Biochemist: The target is a Burkholderiaceae protein with a polymerase nucleotidyl transferase domain: MRPSEALARHRVEVLRILDAAGVQSVRVFGSVARGEDTEESDLDLWIDAPPGFTLLDLGRLIADLKELLGVPVDIGTGFRTQRIADDVARDAKPLRVWLASMADGEGNAT

The starting binder is a nanobody, numbered sequentially along its chain: QVQLVESGGGLVQAGGSLRLSCAASGSLGSIYLMGWYRQAPGKERELVAAISSTGTTTYYADSVKGRFTISRDNAKNTVYLQMNSLKPEDTAVYYCAAFLFSTLREYWGQGTQVTVSS

Folding the sequences together gives this model.
Amino acid sequence: MRPSEALARHRVEVLRILDAAGVQSVRVFGSVARGEDTEESDLDLWIDAPPGFTLLDLGRLIADLKELLGVPVDIGTGFRTQRIADDVARDAKPLRVWLASMADGEGNAT
Amino acid sequence: QVQLVESGGGLVQAGGSLRLSCAASGSLGSIYLMGWYRQAPGKERELVAAISSTGTTTYYADSVKGRFTISRDNAKNTVYLQMNSLKPEDTAVYYCAAFLFSTLREYWGQGTQVTVSS
Repeated sequence: MRPSEALARHRVEVLRILDAAGVQSVRVFGSVARGEDTEESDLDLWIDAPPGFTLLDLGRLIADLKELLGVPVDIGTGFRTQRIADDVARDAKPLRVWLASMADGEGNAT
Repeated sequence: QVQLVESGGGLVQAGGSLRLSCAASGSLGSIYLMGWYRQAPGKERELVAAISSTGTTTYYADSVKGRFTISRDNAKNTVYLQMNSLKPEDTAVYYCAAFLFSTLREYWGQGTQVTVSS
């Protein structure tokens, strides 16, 4: 299953996991955001971490999403330079906006 | 079963730079996270930066964004923390840590002192 398909299929639980972790400002990027993902692609997410976020929190979040979605998950929370962060922001899409665009394909008349 | 060895701490003047290293050995698995915590006297331990073994997951605390850079040497299970534009507020014991997806546990180094004088 492609990461885009897994993400759309599990949208409610994905959002619950992210909310429970206290994660803010979630964006999808990479091949999923470009509409180019394959069954071999990773899911790439960019997040703002909450105050007091630990290595254990980051590791558990990745593990929980991977278990739910059945695909590899990479999470970025910050970058070495503002230029790299600006590049991701230019190409990345807010997760909720991306999910809404997928839901149009299933139930746009209602 | 996992050993983490830090190096590179010391005394530096405000505005200066230091580079911390952490070498990991033992039963790491193919995928794991490594990072740096710091703890100043009277304060809680704070995750400063983290990176995955694949290099694609990264984390920085807001207090160090733009000043600190975490990196890894893919061949050596070693991570580096480049600390630039150091401030007295960066004075702390810096601990290397690893999270293993195989055990779902954190592992800790012994810590290295960083002291930034004004």

How does it sit?

Structural biologist: Structures and binding changes here are all computed, not measured. The binder's Leu33, Phe99, Phe101 and Glu106, with framework residues Tyr37 and Leu47, cover a target helix running from Leu55 to Ala63. Its CDR2 loop lies along the target strand around Asp74 to Gly78, making backbone hydrogen bonds.

Biochemist: Trial 1 is E106S, in CDR3, where the glutamate rests against the target's Leu55.

Structural biologist: That brings a large predicted loss, and the complex can no longer be modelled reliably. Serine may be too short to cover the leucine.

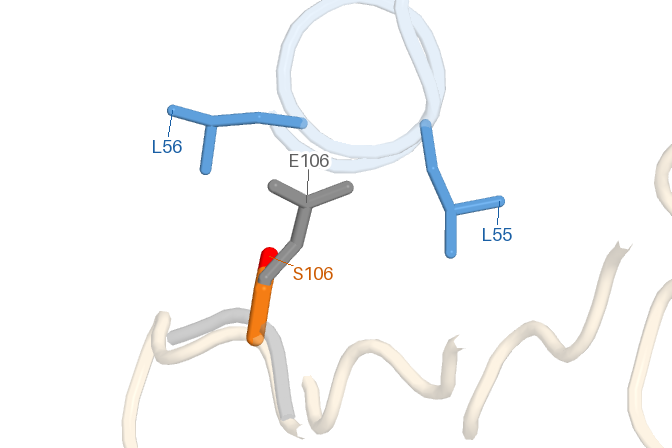
E106S superimposed on the earlier pose near target Leu55 and Leu56, with the old side chain gray, the new one orange and target residues blue. Here and below, any dashes link polar atoms that lie close in one sampled model; only those that persist from model to model count as bonds in the text.

Biochemist: What about F101M? This CDR3 phenylalanine covers the target's Gly59, Ile62 and Ala63.

Structural biologist: The predicted effect is negative. Methionine retains only Ala63, and some CDR2 contacts disappear. A broad ring probably suits the flat helix surface beside the glycine.

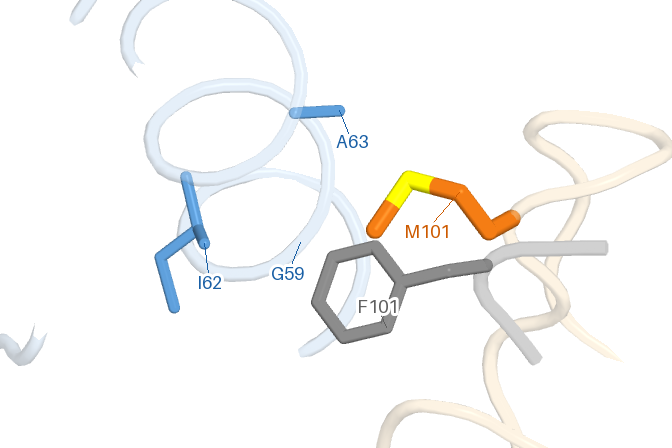
F101M beside target Gly59, Ile62 and Ala63.

Biochemist: Trial 3 is T57F, in CDR2. The threonine touches the target's Leu58, Ile62 and Ile75, and hydrogen-bonds to the Ile75 backbone.

Structural biologist: A predicted loss. Phenylalanine lies against target Asp74, Ile75 and Gly76, leaving the helix, while the binder's Thr56 and Thr58 each give up hydrogen bonding to the strand. The rigid ring may displace the loop.

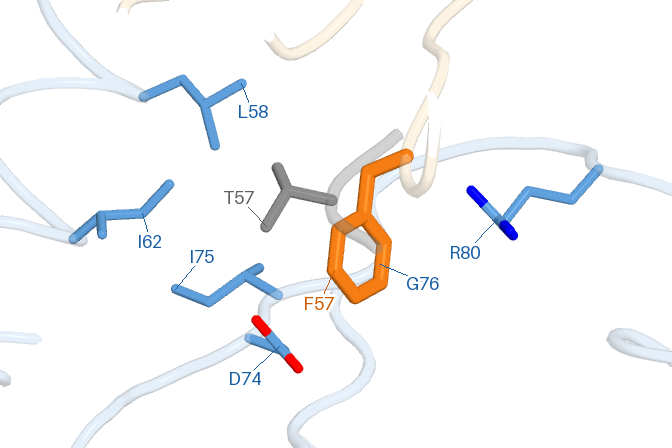
T57F with target Leu58, Ile62 and Asp74 to Gly76.

Biochemist: And G35S, at a CDR1 glycine that just grazes the target's Leu55?

Structural biologist: The predicted effect is strongly negative, with no dependable binding arrangement. The absence of a side chain may be what leaves room for Leu55.

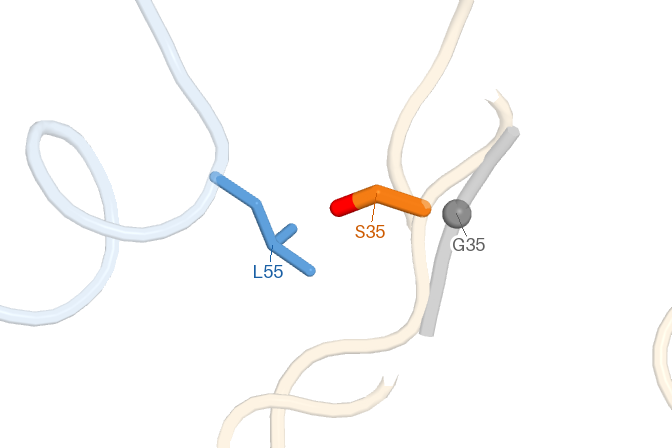
G35S superimposed on the earlier pose beside target Leu55.

Biochemist: Trial 5 is I31D+T57M+F99Y. Ile31 in CDR1 has no stable contact, Thr57 sits between the target's helix and strand, and Phe99 in CDR3 covers target Leu55, Leu56 and Gly59.

Structural biologist: A predicted gain, so this becomes the best design so far. Asp31 forms a salt bridge with target Lys66, and Tyr99 keeps the old ring's contacts. Met57 reaches target Phe29, Phe79 and Asp74 to Gly76, with its backbone bonding to Asp74. A flexible, nonpolar chain plausibly suits that patch, but no single replacement can be credited.

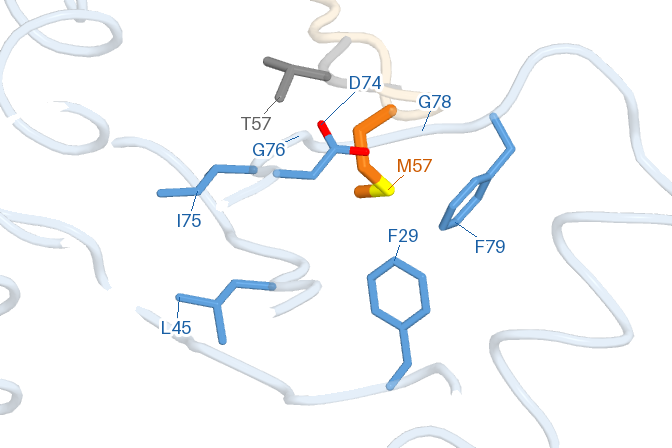
T57M among target Phe29, Leu45, Asp74 to Gly76 and Phe79.

Biochemist: On that design, trial 6 makes M57I+L104E, changing the methionine on the strand and a CDR3 leucine that brushes target Leu56.

Structural biologist: Together they give a predicted loss. Ile57 touches only target Asp74, Glu104 finds no lasting partner, and CDR2 loses backbone bonds. Shorter reach at 57 is a likely cause, though either replacement could contribute.

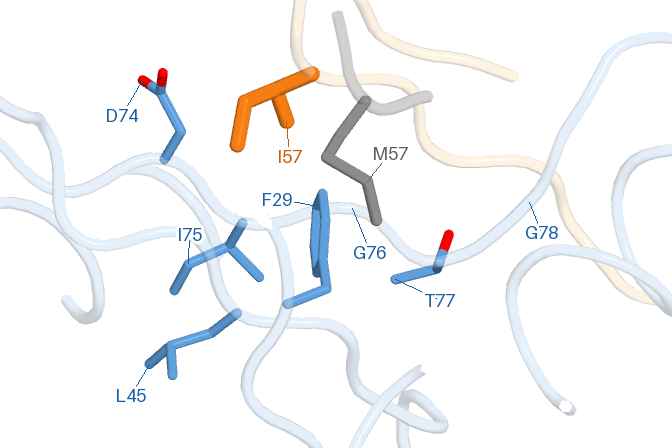
M57I near target Phe29, Leu45 and Asp74 to Gly78.

Biochemist: What does L33S do? This CDR1 leucine nestles against the target's Leu55, Leu58 and Ile62.

Structural biologist: It causes a large predicted loss, leaving the binder's placement uncertain. A small polar group presumably cannot fill that hydrophobic cluster.

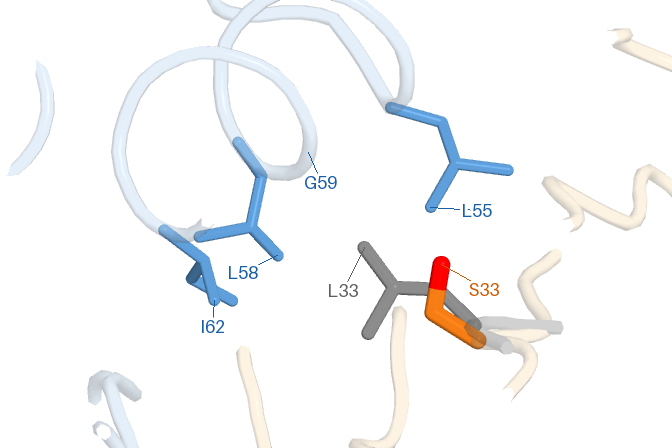
L33S superimposed on the earlier pose by target Leu55, Leu58, Gly59 and Ile62.

Biochemist: Trial 8 is M57V alone, at the methionine that spans the target strand and Phe29.

Structural biologist: The predicted effect is negative. Valine only skims target Ile75, Gly76 and Phe79, and its binder neighbours lose hydrogen bonds to Asp74 and Gly78. Being nonpolar is apparently not enough without methionine's reach.

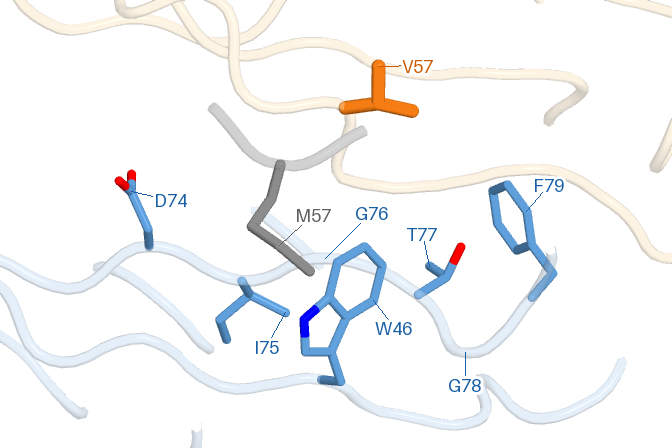
M57V near target Trp46 and Asp74 to Phe79.

Biochemist: Next is G55L+F101L+L104P. The binder's Gly55, in CDR2, lightly touches target Asp74 and Arg80, Phe101 covers the helix, and Leu104 brushes target Leu56.

Structural biologist: The predicted loss is large. The new leucine at 55 meets target Asp74 and bonds through its backbone to Arg80, but Leu101 keeps only Ile62 and Pro104 has no steady contact. Reduced helix coverage may matter, though the three effects cannot be separated.

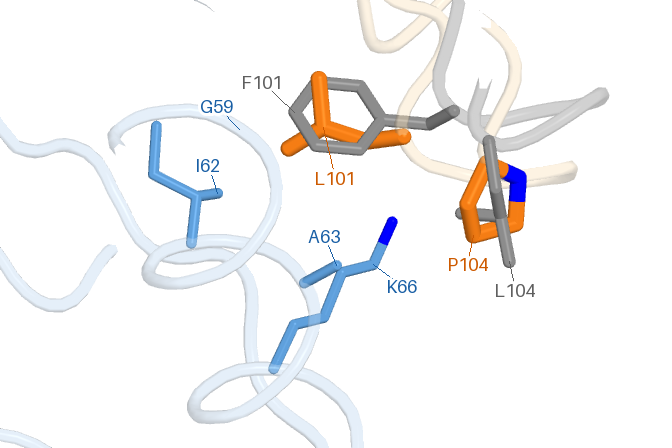
F101L and L104P with target Gly59, Ile62, Ala63 and Lys66.

Biochemist: Trial 10 is L33W, at the leucine against target Leu55, Leu58 and Ile62.

Structural biologist: That gives a predicted loss. Tryptophan keeps those partners and adds target Ile75, but the binder's Thr56 and Met57 lose their backbone bonds to Asp74. The extra bulk may nudge CDR2 away from the strand.

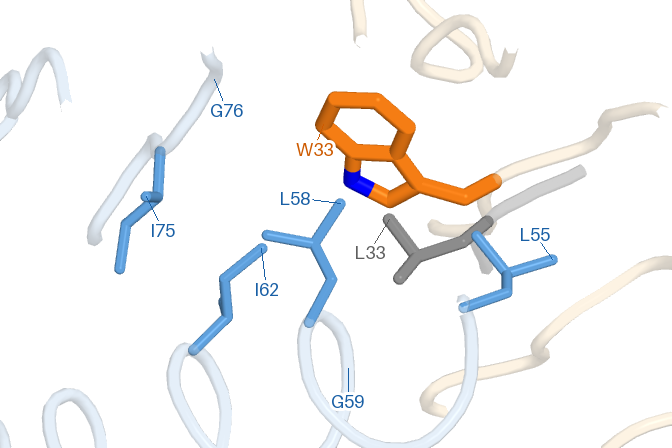
L33W among target Leu55, Leu58, Ile62 and Ile75.

Biochemist: And A50Y+A97W? Both alanines, in CDR2 and CDR3, graze target Leu55, and Ala50 also grazes Leu58.

Structural biologist: The predicted effect is strongly negative, and no credible complex emerges. One or both rings probably crowd the space the helix needs.

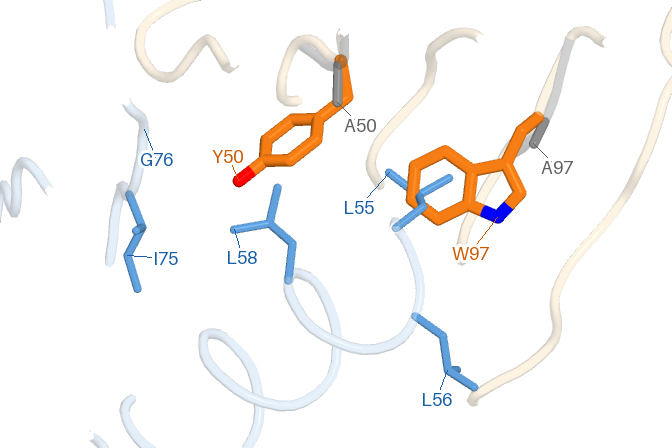
A50Y and A97W superimposed on the earlier pose near target Leu55, Leu56 and Leu58.

Biochemist: Trial 12 is G35M, again at the glycine next to target Leu55.

Structural biologist: A large predicted loss, with the docking unresolved. Since small polar serine and long nonpolar methionine fare alike, lack of space is a likelier explanation than polarity.

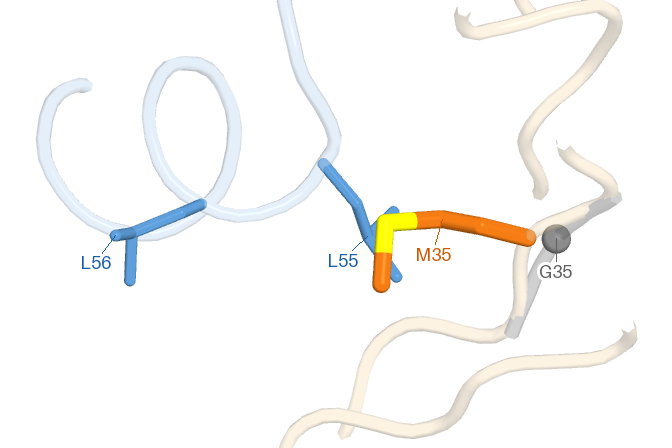
G35M superimposed on the earlier pose beside target Leu55 and Leu56.

Biochemist: What about M57H+Y59Q? Met57 lies across the strand, and Tyr59, also in CDR2, touches the target's Ala49, Phe53, Leu58 and Thr77.

Structural biologist: The pair brings a large predicted loss and no trustworthy placement. Both put more polar groups against largely hydrophobic surfaces, so either could be responsible.

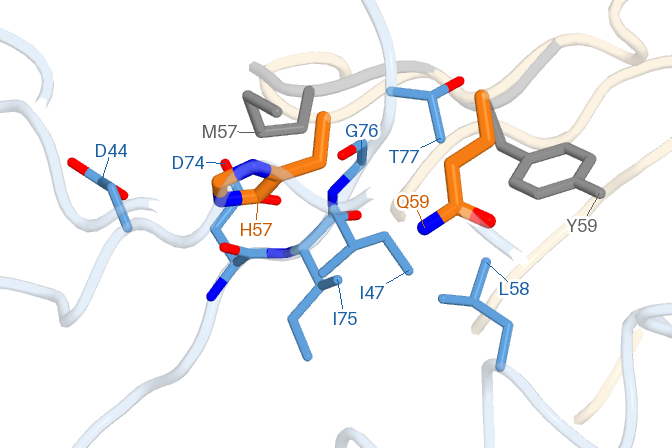
M57H and Y59Q superimposed on the earlier pose near target Leu58 and Asp74 to Thr77.

Biochemist: Trial 14 is Y99D, at the ring over target Leu55, Leu56 and Gly59.

Structural biologist: Here the predicted effect is strongly negative, and the binder's position is undetermined. Phenylalanine and tyrosine both cover this patch, whereas aspartate would offer little surface and put a charge against leucines.

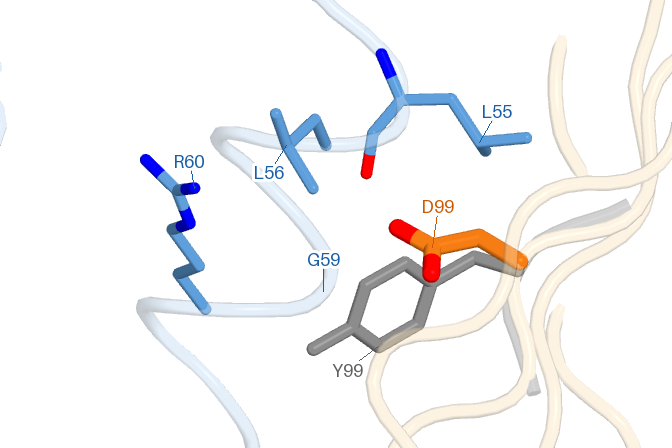
Y99D superimposed on the earlier pose by target Leu55, Leu56, Gly59 and Arg60.

Biochemist: Then T58V, in CDR2. The threonine pairs backbone to backbone with target Thr77 and Gly78, and its side chain hydrogen-bonds to the backbone of Gly78 and Phe79.

Structural biologist: The predicted effect is positive, making this the best design so far. Valine keeps the backbone pairing and rests against Gly78 and Phe79. It has nearly threonine's shape and favors strand geometry, so nonpolar contact seems to more than repay the lost hydroxyl.

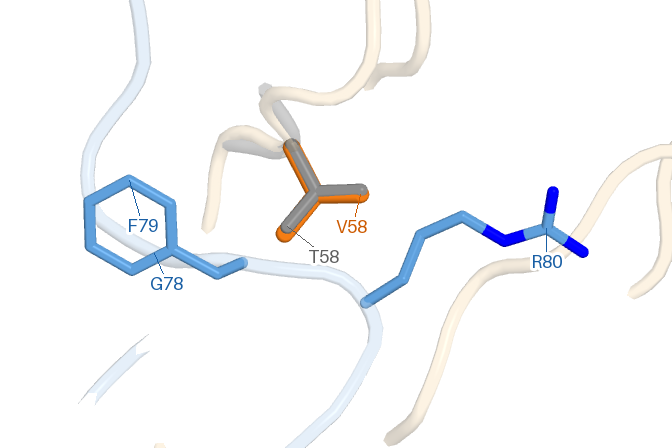
T58V beside target Gly78, Phe79 and Arg80.

Biochemist: With Val58 in place, trial 16 is F101E, at the ring on target Gly59, Ile62 and Ala63.

Structural biologist: The result is a large predicted loss. Glutamate makes a salt bridge with target Lys66 but abandons the ring's contacts. An exposed charge pair is probably poor compensation for buried nonpolar surface.

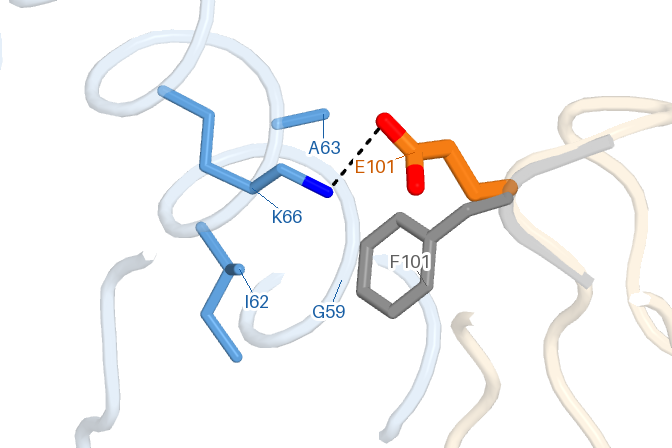
F101E with target Gly59, Ile62, Ala63 and Lys66.

Biochemist: Trial 17 is M57V+F101M. Met57 now touches target Trp46 as well as Phe29 and the strand, and Phe101 still covers the helix.

Structural biologist: The predicted effect is strongly negative. Val57 contacts only target Arg80, Met101 only Gly59, and the binder's Leu33 loses target Ile62. Each replacement gave a predicted loss alone in earlier designs, and together they seem to loosen both parts of the interface.

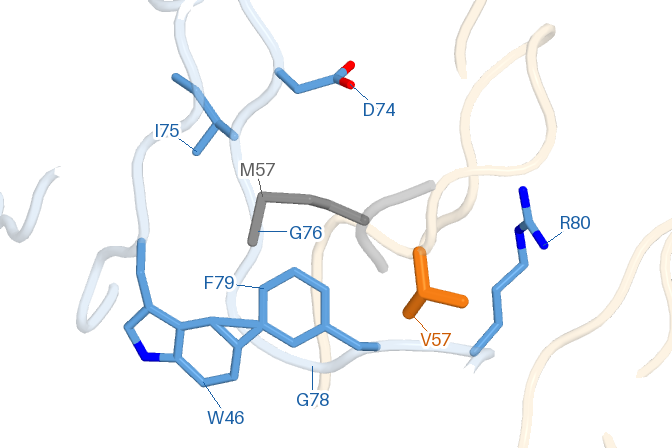
M57V near target Trp46, Asp74 to Gly76, Phe79 and Arg80.

Biochemist: What about S52R+T56S, both in CDR2? Ser52 lightly touches target Asp74, and the Thr56 backbone bonds to that same residue.

Structural biologist: A predicted gain, and the pair joins the best design so far. Arg52 makes a salt bridge with Asp74 and hydrogen bonds with target Val73 and Arg80, while Ser56 pairs with the Arg80 backbone. The binder's Asp31 loses target Lys66, and the backbone bonds to Asp74 go. The new network plausibly outweighs this, though the two replacements share the credit.

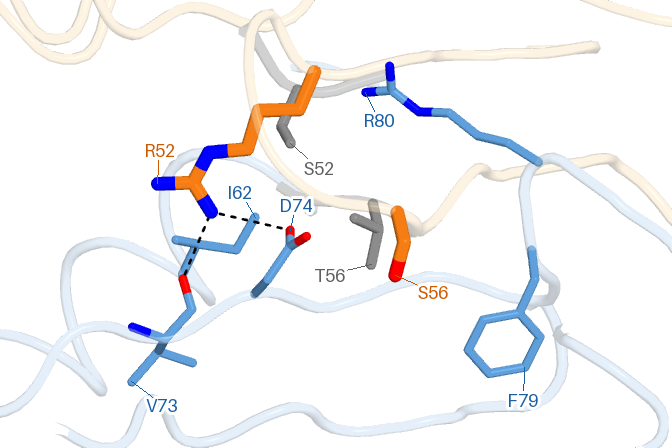
S52R and T56S with target Val73, Asp74, Phe79 and Arg80.

Biochemist: Trial 19 is R52M, at the arginine engaging target Val73, Asp74 and Arg80.

Structural biologist: The predicted effect is negative. Methionine keeps the backbone bond to Arg80 and touches target Ile62, but cannot make the salt bridge or the Val73 bond. Asp31 regains Lys66 and the backbone bonds to Asp74 return, without making up the difference. That suggests arginine's charged tip matters.

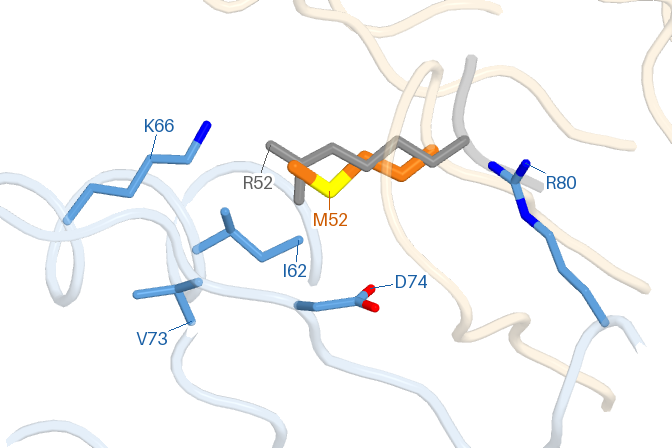
R52M among target Ile62, Lys66, Val73, Asp74 and Arg80.

Biochemist: Which design is best overall?

Structural biologist: The one from trial 18, carrying I31D+S52R+T56S+T57M+T58V+F99Y. It shows a large predicted gain over the start, with a confidently modelled interface.

Its sequence is: QVQLVESGGGLVQAGGSLRLSCAASGSLGSDYLMGWYRQAPGKERELVAAIRSTGSMVYYADSVKGRFTISRDNAKNTVYLQMNSLKPEDTAVYYCAAYLFSTLREYWGQGTQVTVSS

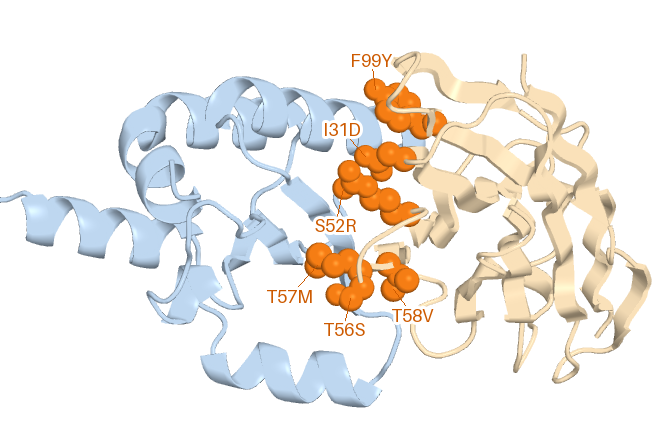
The final complex, with the target pale blue, the binder pale orange and side chains that differ from the start as orange spheres.

Biochemist: So what does this target want from a binder?

Structural biologist: On the target helix, the predictions favor close nonpolar coverage: leucine at binder position 33 and aromatic rings at 99 and 101, with Glu106 retained and framework Tyr37 and Leu47 around target Leu55. They favor glycine at 35, and probably small residues at 50 and 97.

Along the target strand, they favor CDR2 backbone pairing with Thr77, Gly78 and Arg80, supported by long, flexible methionine at 57, valine at 58 and probably the tyrosine ring at 59. Arginine at 52, beside serine at 56, supplies a charge that complements target Asp74.

They disfavor crowding target Leu55, making Leu33 much smaller or larger, shortening Met57, and trading the helix-covering rings for acidic side chains, even when a salt bridge is on offer.